The starting design was an 89-residue helical minibinder directed against a TPM domain-containing protein from Winogradskyella.

Target sequence: MKKVPYLIVAFIILFGCKDNKNTTVSSYIPENVNQSVVYDTSNLFTQSERDSLTQKILDFEKQTTNQTAVLTVDSIPKNEDILYFGTQVAESWGIGTKEKNNGLLITISKNDRKIAISTGFGMEKTISDYECQMIIDNIIVPEFKSEMYYEGVSKALDSLFLLWD

Starting design: DEFDEKFKKFLKALDLEIEEALKEYLKLPPEERKKFYRKNFINILFSMSQVLEEFPEESGDPEEYYKYRKLLKEKLKKFRKLFEEFEEQ

Predicted structure:
Amino acid sequence: MKKVPYLIVAFIILFGCKDNKNTTVSSYIPENVNQSVVYDTSNLFTQSERDSLTQKILDFEKQTTNQTAVLTVDSIPKNEDILYFGTQVAESWGIGTKEKNNGLLITISKNDRKIAISTGFGMEKTISDYECQMIIDNIIVPEFKSEMYYEGVSKALDSLFLLWD
Amino acid sequence: DEFDEKFKKFLKALDLEIEEALKEYLKLPPEERKKFYRKNFINILFSMSQVLEEFPEESGDPEEYYKYRKLLKEKLKKFRKLFEEFEEQ
């Protein structure tokens, strides 16, 4: 069986995604930007803070080849799981390499107060899902409750980079 | 220099904390060990992040920063490995 006919039907449903200014699921995923690794669409960070996070991410990538990004959005669809959303974004943006599955994305939904760490396939052997959740719950969330978004993300990156060989 | 002395003191304190944490962990009943591990893991990560944030980025040598981070990674790896043997049970 080389063809799956139901794939054609699903493709046709997407015909209305162009030139639409109204919010859709696709509007939550920023367009590709030139090599930016901090996609702060919710303006959670100052320019100086974005530059600092960017430098930390790029220095780690230079040392290890491991690719990291941070995405902030205002909201995701109410029934959407933020970990699944972040995984879809990471795949769409090509974060990490196919050979190494060495990608990591921190996704923050500002208004929903939701955070996810999405990692490449097989990375649970390096940074477990349990460790990611511990970092979210005990490092990121406490800082975010005080509206200290940069401090939360910066400390989370430090922790992830200490765990990630 | 000032950071190097602070870092050496931090490593000494961290070594003692890890040693004491292992001793306490082994005394705990198995059902209490996971919560104890979580608390120590988070405290260690937070302390390591804080000491790295004190590195003088403007005047410091980036190669020295990487050496300090590598030393912390080795301590963390040792900590994780010491407790990993008990989680697989």

The binder lay with its second and third helices against a largely helical surface. Its Phe41, Ile42, Met48 and Leu76 covered the target's Met134, Leu162 and Leu163. Among the polar contacts, binder Ser49 hydrogen-bonded to target Asp158, and binder Arg80 formed a salt bridge with target Glu131. Every structure, gain, loss and neutral effect described here was computed rather than measured.

## Design 1: K73V

Replacing Lys73 in helix 3 with valine left predicted binding about the same. Lysine had rested against the target's Leu162; valine touched both Leu162 and Asp165. Binder Arg69 also gained a salt bridge to that aspartate, without net benefit. The starting design was retained.

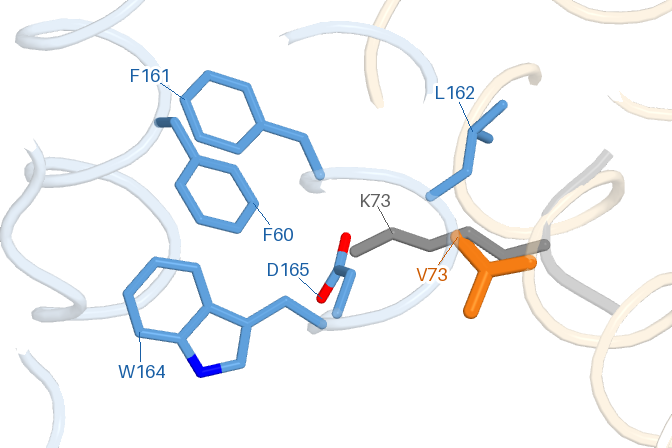
K73V near target Leu162 and Asp165, with the old side chain gray, the new one orange and target residues blue. Each close-up shows one of several predicted models, with close polar atoms joined by dashes; only those that persist from model to model count as bonds in the text.

## Design 2: S49A and R80T

Together, S49A and R80T gave a far poorer predicted binder, with no reliable bound arrangement. Besides the bond from Ser49 to target Asp158, the pair removed the Arg80 side chain that had engaged the target's Glu131, Leu163 and Thr126 backbone. Either loss could have been responsible.

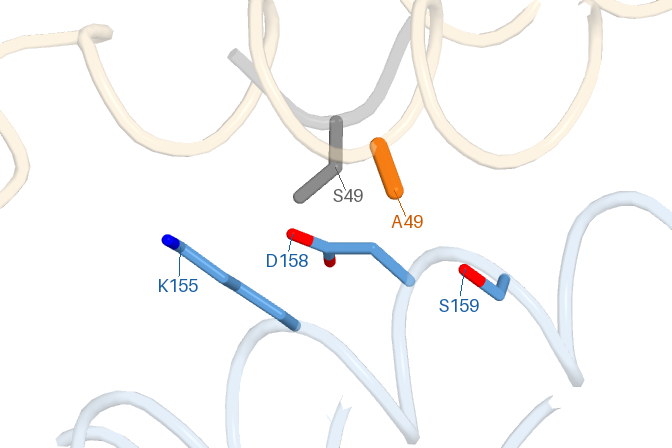
S49A beside target Lys155, Asp158 and Ser159.

## Design 3: R38V

With R38V in helix 2, the design came out behind in the prediction. Valine kept arginine's contact with target Met134 and added Tyr130, but binder Ser49 lost hold of target Asp158. The short, branched side chain may have changed how the helix sat.

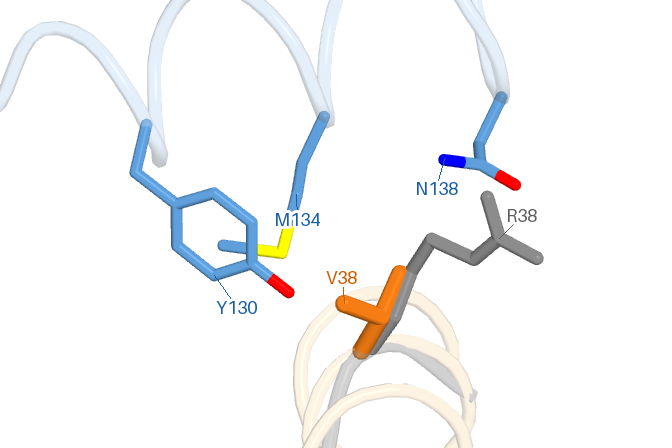
R38V near target Tyr130, Met134 and Asn138, with the old binder superimposed on the new pose.

## Design 4: K73A

The K73A design was predicted to bind better and became the best design so far. Alanine only grazed the target's Leu162, where lysine had packed, and Asp165. Since valine had brought no gain, a very small side chain may have let the helix settle more comfortably.

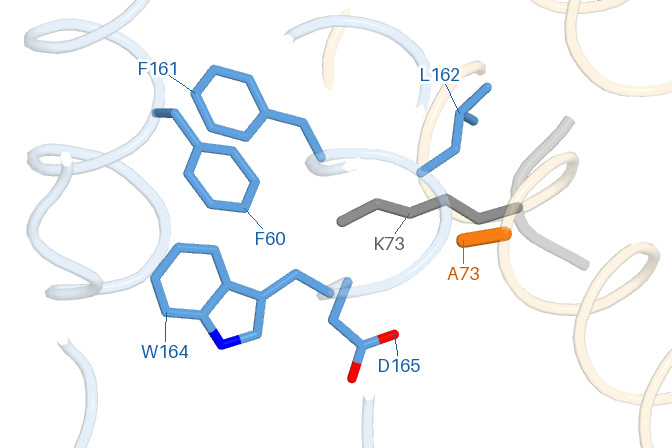
K73A near target Leu162 and Asp165.

## Design 5: F41Y

F41Y came out far behind the K73A design in the prediction. Phenylalanine, in helix 2, had lain against the target's Glu131, Met134 and Leu163. Tyrosine hydrogen-bonded to Glu131 but left both hydrophobic partners, suggesting that its hydroxyl gained a polar contact at the expense of more valuable packing.

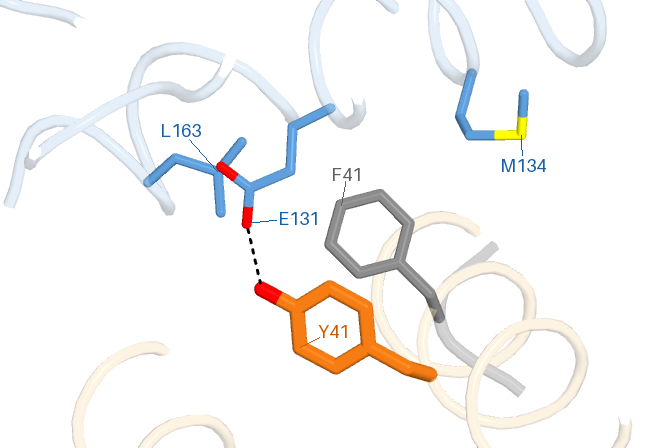
F41Y among target Glu131, Met134 and Leu163.

## Design 6: L52R

L52R made a much poorer predicted binder, for which no dependable pose emerged. Leu52, in helix 2, had only brushed the target's Leu162. A long, charged side chain may have been hard to accommodate beside that nonpolar residue.

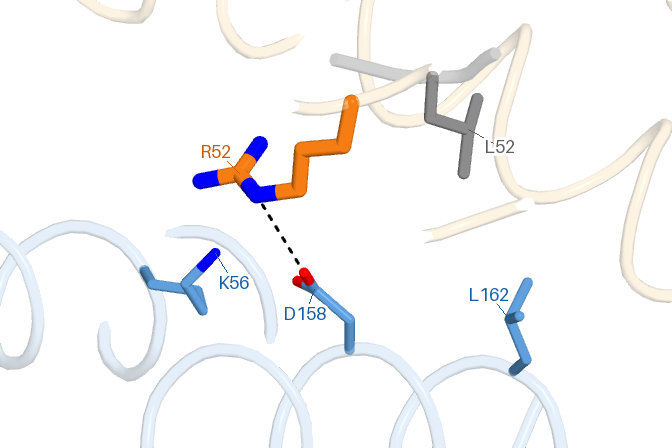
L52R near target Lys56, Asp158 and Leu162.

## Design 7: R69W

Tryptophan in place of Arg69 was predicted to bind worse. It preserved arginine's contact from helix 3 to target Phe60 and also reached Phe161 and Leu162. The added contacts did not explain the decline, although the rigid ring may have been too bulky.

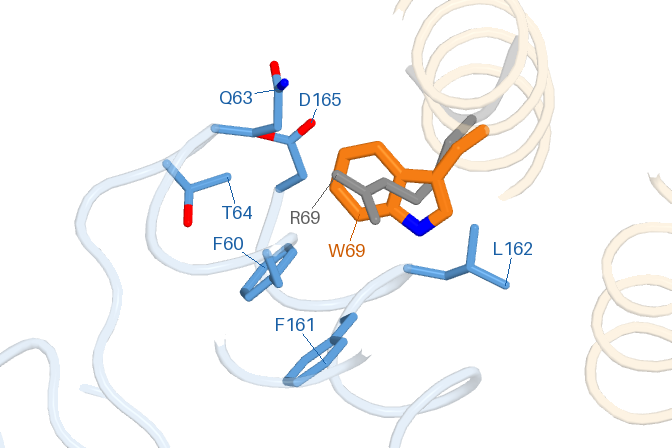
R69W near target Phe60, Phe161 and Leu162.

## Design 8: R69L

R69L came out ahead in the prediction and joined K73A in the best design so far. Leucine exchanged the target's Phe60 for Phe161 and Leu162, while binder Leu45 gained contacts with target Ile135 and Leu162. The design advanced despite losing the hydrogen bond from Ser49 to target Asp158. Leucine probably fitted this hydrophobic patch without the crowding of tryptophan.

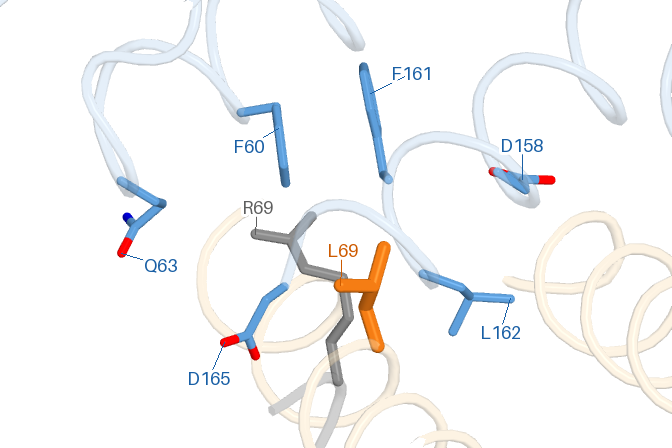
R69L near target Phe60, Phe161 and Leu162.

## Design 9: S49G

The S49G design was predicted to bind far worse. Serine had by now been resting on target Lys155, whereas glycine made no lasting contact. The salt bridge from binder Glu53 to target Lys56 also disappeared. Glycine offers no side chain for packing and may also have loosened helix 2.

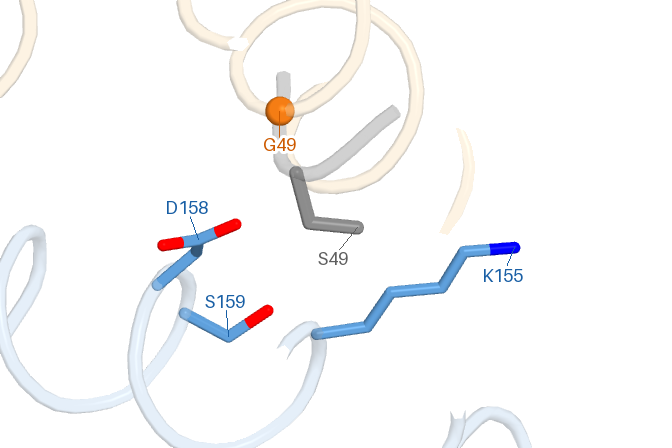
S49G beside target Lys155, Asp158 and Ser159.

## Design 10: R38E and S49I

Combining R38E with S49I produced a better predicted binder, and both were carried forward in the best design so far. Glu38 kept arginine's hydrogen bond and packing with target Tyr130 and added Met134. Ile49 touched target Asp158 as well as Lys155, plausibly covering their side-chain carbons more fully than serine had. Neither replacement was tested alone, so the credit could not be divided.

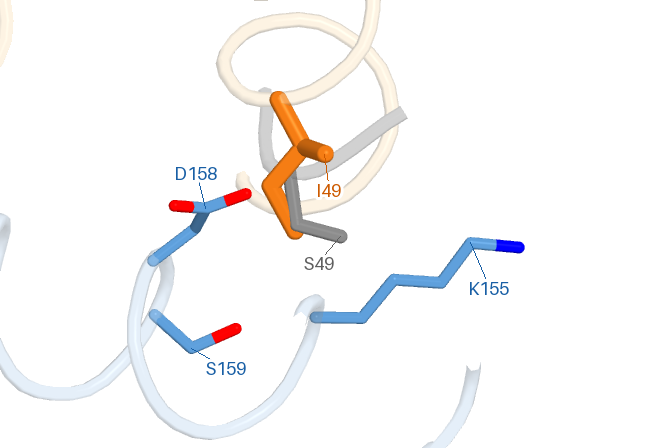
S49I beside target Lys155, Asp158 and Ser159.

## Design 11: Y66F

Y66F made little difference to predicted binding and was not kept. Like tyrosine, phenylalanine reached from helix 3 to the target's Phe60, Gln63 and Thr64, but it lost the hydrogen bond and packing with Asp165. The ring apparently mattered more than the hydroxyl.

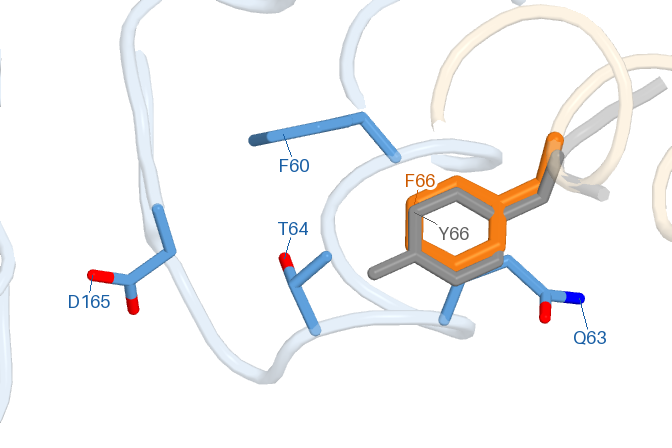
Y66F among target Phe60, Gln63, Thr64 and Asp165.

## Design 12: L52R

Introduced into the current background, L52R fell far behind in the prediction. Arginine gave up leucine's packing on target Leu162 and formed a salt bridge with Asp158, but approached the target's similarly charged Lys56. Repulsion and lost packing probably outweighed the new ion pair, consistent with design 6.

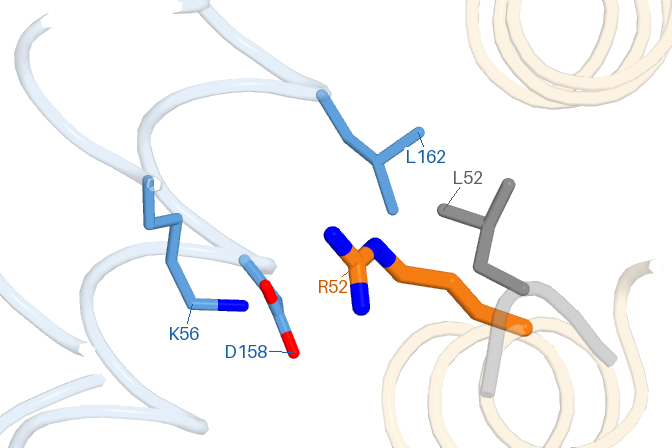
L52R among target Lys56, Asp158 and Leu162.

## Design 13: L72M and L76M

The helix 3 pair L72M and L76M was predicted to bind about as well as the best design so far. Met72 still touched target Leu162, and Met76 target Leu163. Similarly sized nonpolar side chains seemed to serve equally well, and the leucines stayed.

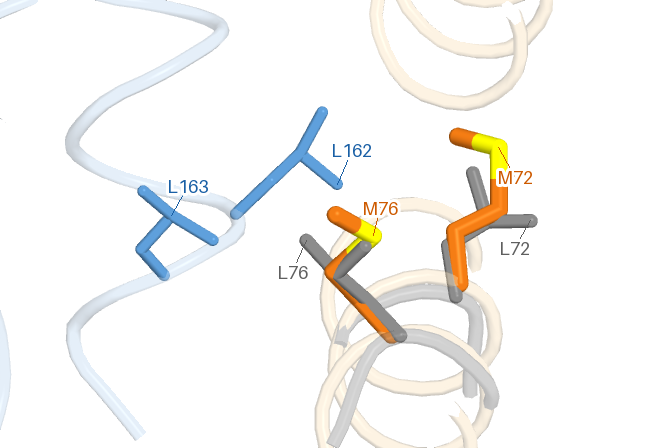
L72M and L76M against target Leu162 and Leu163.

## Design 14: N40A and Y66F

N40A with Y66F left the prediction essentially unchanged, and neither was adopted. Position 40, in helix 2, had no persistent target contact as asparagine or alanine. Phe66 again kept the ring's contacts while giving up target Asp165.

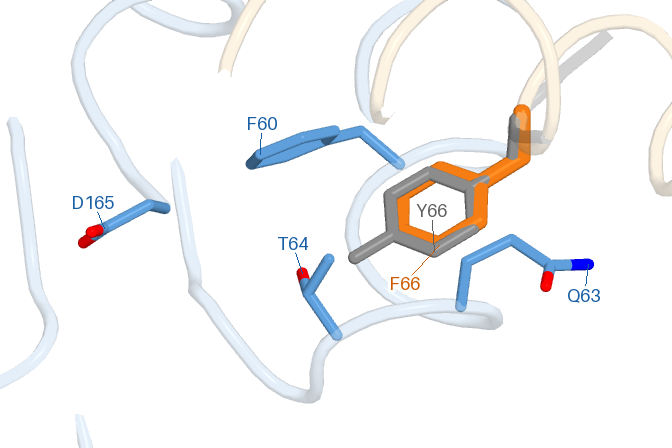
Y66F near target Phe60, Gln63, Thr64 and Asp165.

## Design 15: E74K

The charge reversal E74K was neutral in the prediction and was set aside. Neither side chain at this helix 3 position engaged the target, which probably explained why its charge counted for little.

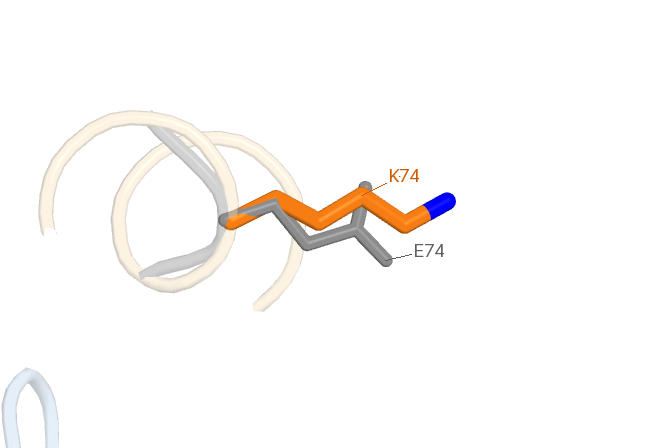
E74K, with no target residue close enough to be drawn.

## Design 16: L11M

Predicted binding held level with L11M, so leucine remained. This conservative replacement lay in helix 1, outside the interface both before and after.

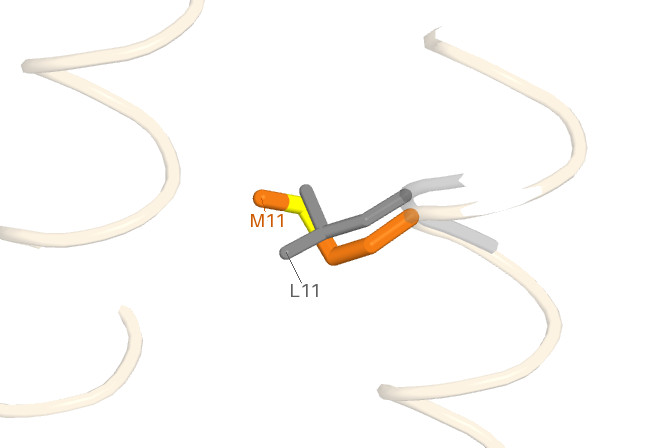
L11M, with no target residue near enough to show.

## Design 17: M48I

M48I came out about even in the prediction and was not retained. Isoleucine, like methionine, packed from helix 2 against target Leu162. Binder Tyr65 gained a hydrogen bond to target Asp158, while binder Leu52, Leu72 and Leu76 lost their contacts, and these shifts may have offset one another.

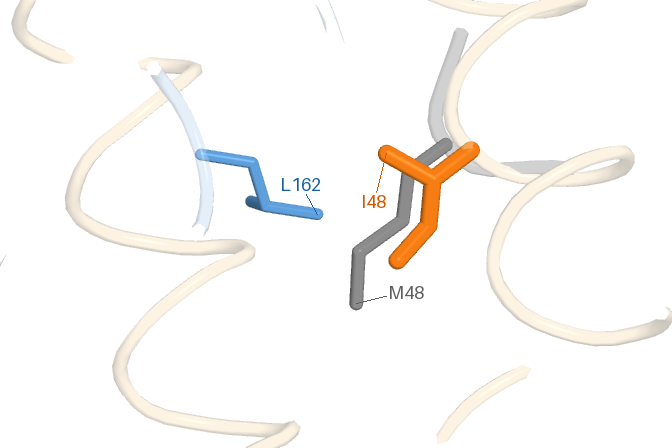
M48I against target Leu162.

## What the predictions favored

The best design overall was design 10, carrying R38E, S49I, R69L and K73A. It was a far better predicted binder than the start, with a confidently modelled interface.

Final design: DEFDEKFKKFLKALDLEIEEALKEYLKLPPEERKKFYEKNFINILFSMIQVLEEFPEESGDPEEYYKYLKLLAEKLKKFRKLFEEFEEQ

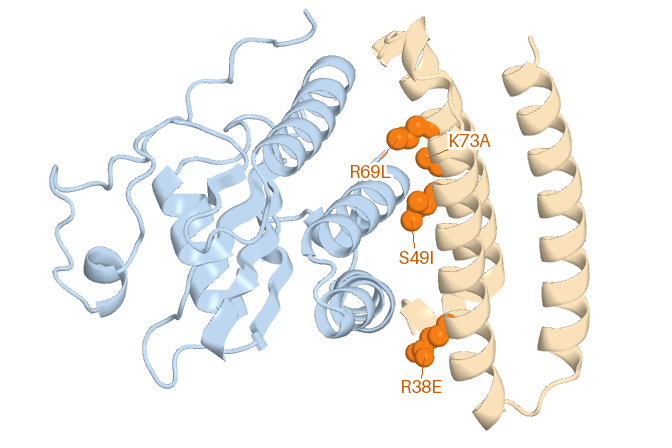
The final complex, with the target pale blue, the binder pale orange and side chains that differ from the start as orange spheres.

The predictions favored a well-fitted nonpolar surface over the target's Phe161, Leu162 and Leu163, supplied by binder positions 45, 48, 52, 69, 72, 73 and 76. Size mattered: leucine suited position 69 and alanine position 73, while 48, 72 and 76 tolerated conservative hydrophobic replacements. Binder Phe41 and Ile42 extended this surface across target Met134.

Around that core, the predictions favored binder Glu38 beside target Tyr130 together with Ile49 over target Lys155 and Asp158. Either tyrosine or phenylalanine served at position 66. Binder Arg80 kept its salt bridge with target Glu131, although its contribution was never isolated.

The replacements to avoid, by these predictions, were tyrosine at 41, arginine at 52, glycine at 49, tryptophan at 69, valine at 38, and the pairing of Ala49 with Thr80. At positions 41 and 52, a new hydrogen bond or salt bridge appeared to be a poor exchange for hydrophobic packing.